Engineer: The target is a four helix bundle protein from a Lentimicrobiaceae bacterium.

Target sequence: MRNYRSYDFWKDSLILAKTIYQLTDSFPKYDAIINQMQRAAISIPSNIAEGSSRSSLNDFARYLEISIGSLYELETQIELSYMLKYINKTEYNDLIVNIQSIEKRLHSFIKKIRSIN

Starting antibody Fv, numbered sequentially along each chain: VH: EVQLLESGGGLVQPGGSLRLSCAASGFMFVLYIMNWVRQAPGKGLEWVSSIYPSPDSTYYADSLKGRFTISRDNSKNTLYLQMNSLRAEDTAVYYCARMDFDGYLIWGQGTLVTVSS VL: QSVLTQPPSASGTPGQRVTISCTGTSSNLGEDDEVSWYQQLPGTAPKLLIYGNNKRPSGVPNRFSGSKSGTSASLAISGLRSEDFADYYCGTLNLDTYKYVFGGGTRLEIK

Predicted structure:
Amino acid sequence: MRNYRSYDFWKDSLILAKTIYQLTDSFPKYDAIINQMQRAAISIPSNIAEGSSRSSLNDFARYLEISIGSLYELETQIELSYMLKYINKTEYNDLIVNIQSIEKRLHSFIKKIRSIN
Amino acid sequence: EVQLLESGGGLVQPGGSLRLSCAASGFMFVLYIMNWVRQAPGKGLEWVSSIYPSPDSTYYADSLKGRFTISRDNSKNTLYLQMNSLRAEDTAVYYCARMDFDGYLIWGQGTLVTVSS
Amino acid sequence: QSVLTQPPSASGTPGQRVTISCTGTSSNLGEDDEVSWYQQLPGTAPKLLIYGNNKRPSGVPNRFSGSKSGTSASLAISGLRSEDFADYYCGTLNLDTYKYVFGGGTRLEIK
């Protein structure tokens, strides 16, 4: 079993998820995007952790790809939140930078895992 | 507007210690990888250390590991560099730098550290 | 030393085009590692010129351009001006080690 708690991208995805919960506190109450963003944000570290339990490297990589999918979903929701003026330009830019940083690290890690096979 | 303001530089004797600070504003500090980069007089740029959004994820140039400690206080939007056992070759301008999406750096103005008897 | 290799100097005349090379190895500047370029005018902090191998931030003139092929990157400056006298550094984040590395720097002289 892998020590998923040691992965920088797992730790940073938890910080991102916390930031999304704090960010959405200021959104209009009962907007459906709140739950969708929070679920996408939680899914990122959750799938990294779940994939770490898998015995095969291929299964592990598959779960990391699910986390990347959740990052793309959250990125889309950040774009929409900016278009709806729920977040300002600074928040939009900073969140996109952080999301894409985690994506890049996950892609690099998946490539490394697959090169072992 | 992104601002990075370094402080804490000065004259210190060999073997001494110094703590640098970098006050950050105009962006969501908690989401960014932060760096220290130094430049000795008349010399090139040398990366010193990085710290990730999760504060326990830190990286150091090989020659400096063990003498310098990078840290951050996300509640105060402040980056730190604790420098111990200082040597004459540590004399440099120390820059605070924010790392953005493609791994590029946005720079502060620097603070001078002089290690001399 | 784990640095990117740049020529220590380059020169040109006003209006000319000059290129500055930045060469690494597969271990510090591999296929997925992207290059940034920084301009440092005398007495100032470095300033971003190029990121992502070939992208310009807002406010950087299109006479500055970048490229990367294999473990080599290049900064091209066309239409040289006297204010282009500066030191130029390449840099990259290694995604395997999470360490940043700079080139040794190139001093550009305008004759």

Analyst: All structures and binding effects discussed here are computed; none are measured.

Engineer: Does VH M99E, in CDR-H3, improve predicted recognition of the target?

Analyst: Yes, it improves, and this design becomes the template. Neither methionine nor glutamate holds a steady target contact here. In CDR-H2, VH Y52 gains packing against target D8, while VH D56 loses target K11 and VH S57 loses its hydrogen bond to target D8. These shifts don't explain the gain.

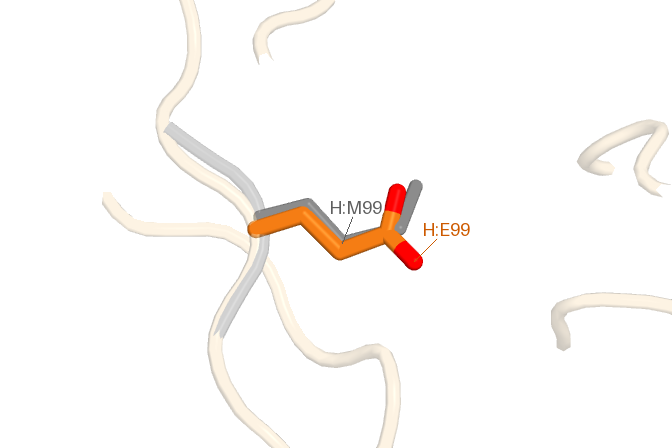
VH M99E, with no target residue near enough to draw; close-ups show old side chains gray, new ones orange and target residues blue. In every panel, a dashed line is a polar contact in that particular model; only those that persist from model to model count as bonds in the text.

Engineer: If the binder carried VH Y52R, in CDR-H2, would predicted binding get stronger?

Analyst: No, it would weaken sharply. The tyrosine lies against target D8 and R105. Arginine forms salt bridges with target D8 and D12, but puts its positive charge beside target R105, and VH S54 loses its backbone hydrogen bond to target D12. The new bridges apparently can't offset the missing ring and the repulsion.

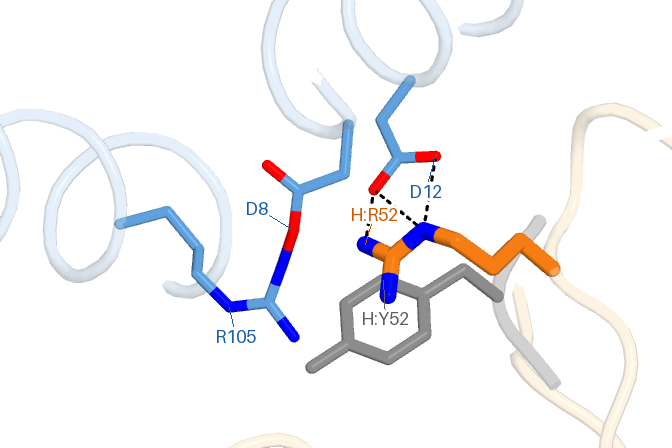
VH Y52R with target D8, D12 and R105.

Engineer: Does VH Y52T retain, exceed or fall short of the template's predicted binding?

Analyst: It falls far short, and the complex can't be modelled reliably. Threonine brings no charge, so repulsion can't account for both results. More likely, this site needs the broad ring spanning target D8 and R105.

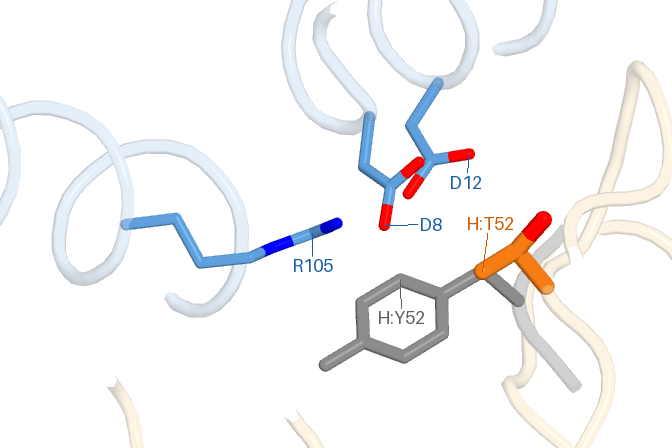
VH Y52T with target D8, D12 and R105.

Engineer: What is the predicted effect of VH L31V+Y32F, in CDR-H1?

Analyst: Decline, and a large one. The leucine touches target T19, D94, L95 and N98; the shorter valine keeps only N98. Phenylalanine still rests against target D94 and V97 but lacks the hydroxyl that bonds to D94. VH M28 picks up target L95, evidently too little compensation. Either mutation could be responsible.

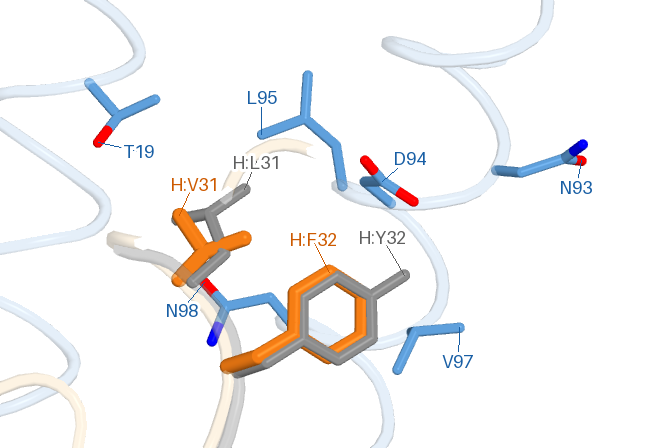
VH L31V+Y32F with target T19, D94, L95, V97 and N98.

Engineer: Is VH V30A, in the same loop, predicted to be favourable?

Analyst: No, unfavourable. Valine grazes target I15 and T19, and alanine reaches only I15. VH S57 gains a hydrogen bond to target K11, yet even this light nonpolar cover on the helix seems to matter more.

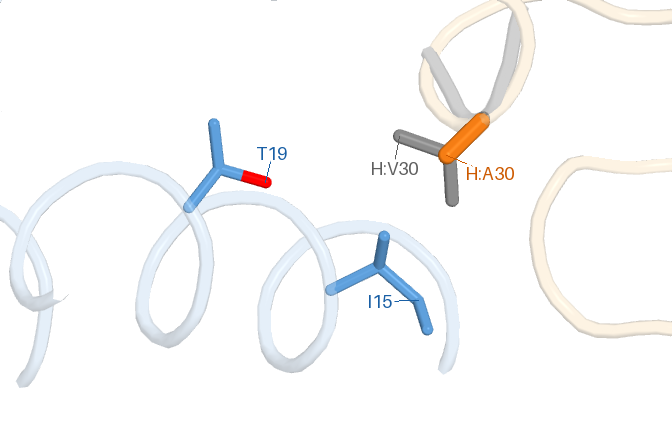
VH V30A with target I15 and T19.

Engineer: Does VL D96S, in CDR-L3, improve predicted recognition?

Analyst: No, recognition is essentially unaffected, so the template stays. Aspartate lies against target K112 and forms a salt bridge with it, whereas serine only brushes it. The bridge may be worth little because water competes for both charges.

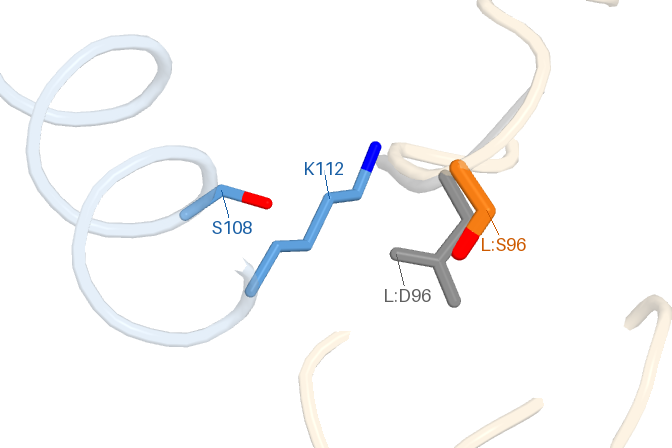
VL D96S with target S108 and K112.

Engineer: With VH L31Y+VL D96P, would predicted binding get stronger?

Analyst: No, it would weaken greatly, and no dependable arrangement of the complex emerges. Tyrosine may be too bulky for the leucine's place among target T19, D94, L95 and N98. Proline removes the charge facing target K112, which serine showed to be dispensable, but also constrains the loop. The two effects can't be separated.

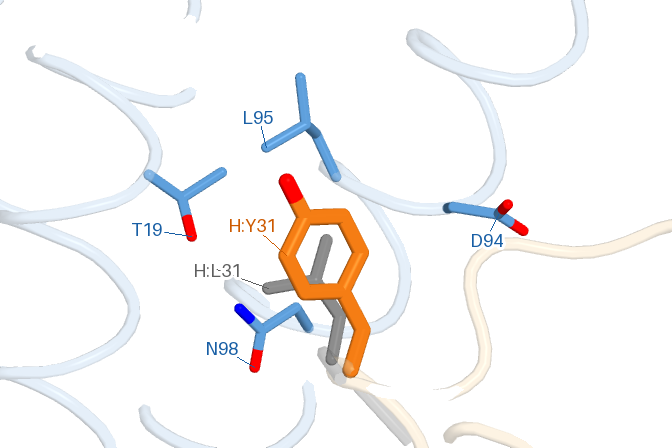
VH L31Y with target T19, D94, L95 and N98.

Engineer: How does VH F101Y, in CDR-H3, compare with the template?

Analyst: It retains the predicted binding and isn't carried forward. Phenylalanine contacts target V97 and Q100, while tyrosine contacts Q100 and S101. This looks like an even trade of one patch of helix for another.

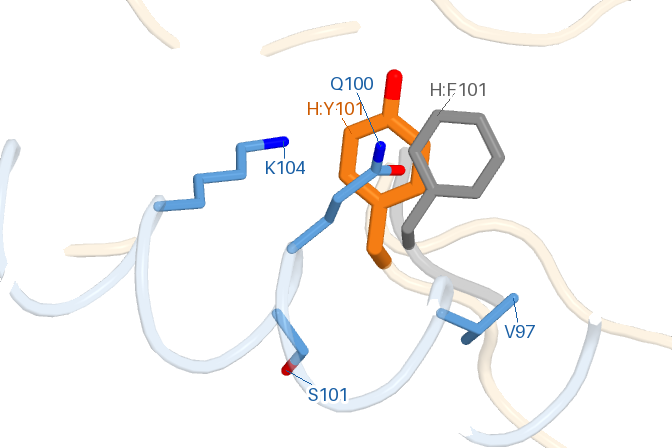
VH F101Y with target V97, Q100, S101 and K104.

Engineer: What is the predicted consequence of VH Y52N+P53D, in CDR-H2?

Analyst: A steep decline, with the binder's placement left uncertain. The ring against target D8 and R105 is gone again, and the proline resting on target D12 becomes an acid that could repel it. Losing the tyrosine may be enough, given the earlier substitutions, but the aspartate's share is unknown.

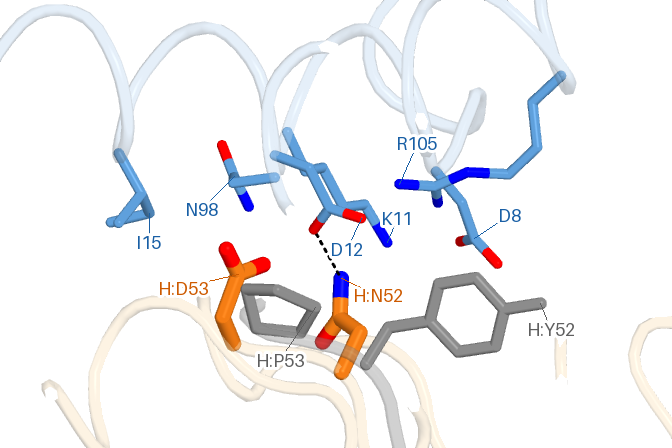
VH Y52N+P53D with target D8, K11, D12, I15, N98 and R105.

Engineer: Is VL L95D+D96W, in CDR-L3, a favourable change in the predictions?

Analyst: No, unfavourable. The leucine lightly touches target S108 and K112, and its replacement makes a backbone hydrogen bond to K112. Tryptophan lies against that lysine without a salt bridge, and VL Y98 loses contact with target R105. Since the bridge was expendable before, the cost may come from added bulk or the lost leucine.

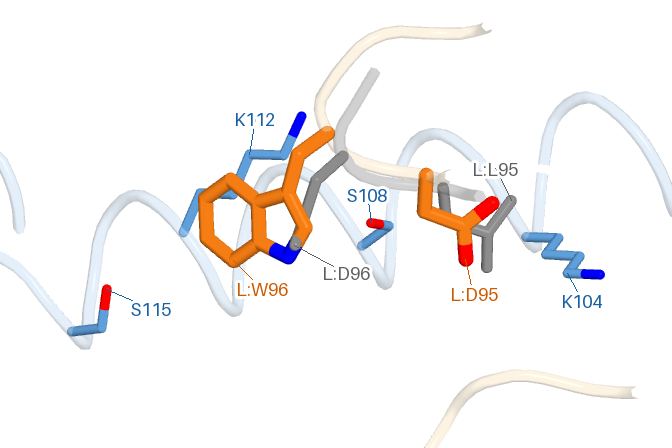
VL L95D+D96W with target K104, S108, K112 and S115.

Engineer: Does VH M28S, in CDR-H1, improve predicted recognition?

Analyst: No, it is about the same, and the template keeps methionine. Serine gives up contact with target E91 but still touches target D94 and preserves the backbone hydrogen bond to it. That bond needs no particular side chain, which may explain the tolerance.

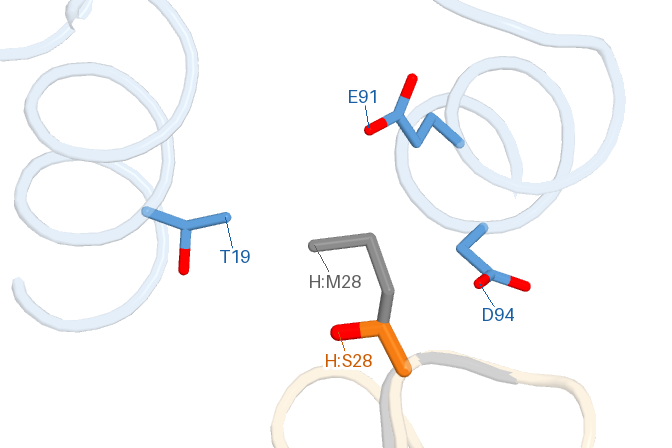
VH M28S with target T19, E91 and D94.

Engineer: If the binder carried VH D102L, in CDR-H3, would predicted binding strengthen?

Analyst: Yes, it would, and this becomes the template. Aspartate forms a salt bridge with target K104; leucine instead nestles against target K104 and R105. Lysine and arginine have long hydrocarbon stems, and covering those plausibly pays better than pairing with one charged tip.

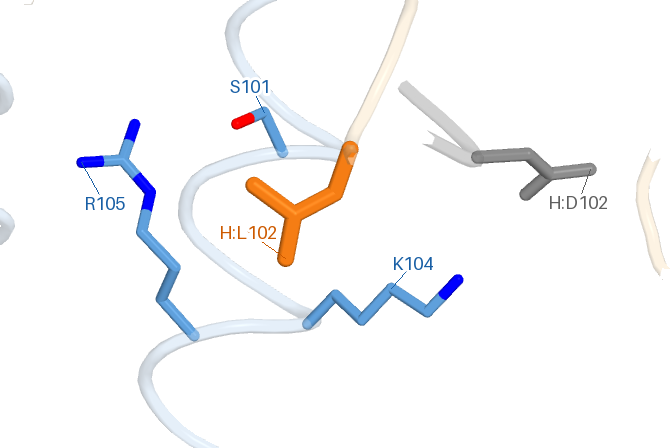
VH D102L with target S101, K104 and R105, the old binder laid onto the new pose.

Engineer: Does VH F101Y+Y104F, both in CDR-H3, retain, exceed or fall short of that template's predicted binding?

Analyst: It exceeds it, and both mutations are carried forward. VH Y101 keeps target V97 but loses Q100 and a backbone hydrogen bond to target S101. VH position 104 has no steady target contact with either ring. Target R105 trades its contact with VH L102 for a salt bridge to VH E99 and a hydrogen bond to VH Y52, while VH S57 bonds to target K11. The benefit may be indirect. VH F101Y alone was neutral, but on an earlier template, so credit stays with the pair.

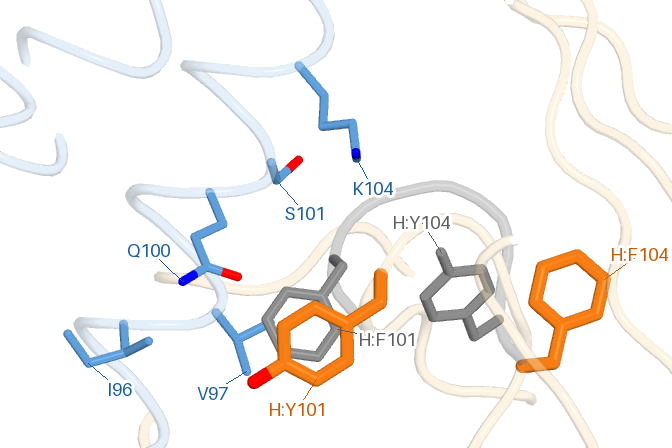
VH F101Y+Y104F with target I96, V97, Q100, S101 and K104.

Engineer: What is the predicted effect of reverting with VH E99M?

Analyst: None, and glutamate stays. Methionine just reaches target V97 and loses the bridge to target R105. VH Y52 loses its hydrogen bond to R105, and VH S57 its bonds to target D8 and K11. In return, VH M28 meets target L95, VL E31 pairs with target K111, and VL Y98 bonds to target D8. These may balance, so glutamate's earlier advantage seems to depend on context.

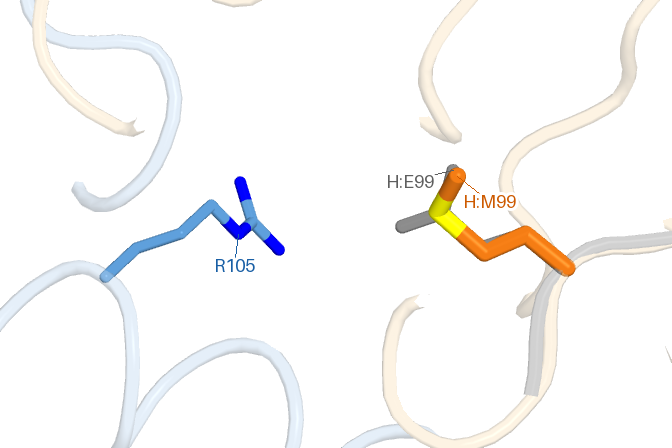
VH E99M with target R105.

Engineer: Is VH Y101N predicted to be favourable?

Analyst: It is neutral, so the template is unchanged. Tyrosine rests on target V97, while asparagine only skims target Q100. A ring here apparently contributes little.

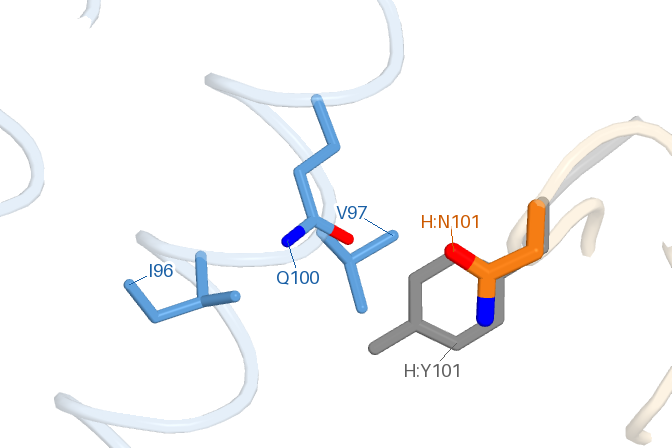
VH Y101N with target I96, V97 and Q100.

Engineer: Does VL D32P+Y98K, in CDR-L1 and CDR-L3, improve predicted recognition?

Analyst: No, recognition is about the same, and neither is kept. Proline loses the salt bridge to target K111 and hardly contacts it. Lysine swaps the tyrosine's contact with target R105 for a salt bridge to target D8. VH S57 and Y59 lose contacts with D8, and VH Y52 its hydrogen bond to R105. The new bridge may offset the losses, or those contacts may matter little.

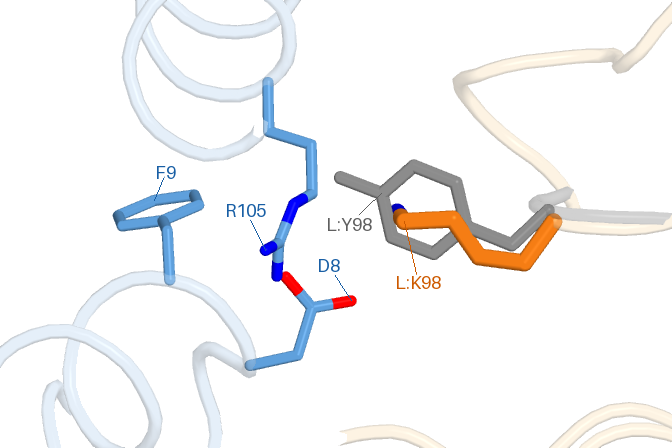
VL Y98K with target D8, F9 and R105.

Engineer: Which design is best overall?

Analyst: The one carrying VH M99E+F101Y+D102L+Y104F. Its predicted binding is far better than the starting design's, and its interface is modelled with confidence.

Final sequence: VH: EVQLLESGGGLVQPGGSLRLSCAASGFMFVLYIMNWVRQAPGKGLEWVSSIYPSPDSTYYADSLKGRFTISRDNSKNTLYLQMNSLRAEDTAVYYCAREDYLGFLIWGQGTLVTVSS VL: QSVLTQPPSASGTPGQRVTISCTGTSSNLGEDDEVSWYQQLPGTAPKLLIYGNNKRPSGVPNRFSGSKSGTSASLAISGLRSEDFADYYCGTLNLDTYKYVFGGGTRLEIK

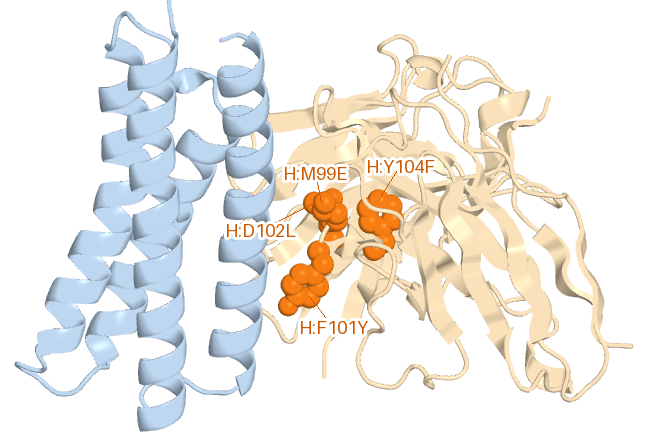
The whole final complex, with the target pale blue, the binder pale orange and side chains that differ from the start as orange spheres.

Engineer: What does this target want from a binder?

Analyst: The predictions favour well-fitted packing, mainly from VH. They favour tyrosine at VH 52, spanning target D8, D12 and R105, and valine at VH 30, near target I15 and T19. VH L31 and Y32 appear to anchor the patch around target D94, L95, V97 and N98, though they were only changed in pairs of mutations. At VH 102, leucine against target K104 does better than an acid. VH Y101 with F104 helps as a pair, and glutamate at VH 99 suits target R105 without being essential.

There is more freedom at VH 28 and 101, and the VL salt bridges to target K111 and K112 look expendable. The predictions argue against replacing VH Y52, shrinking VH V30, and the tested combinations that replace VH L31 or VL L95. Although the target's surface is highly charged, giving up close packing for salt bridges is not predicted to improve binding.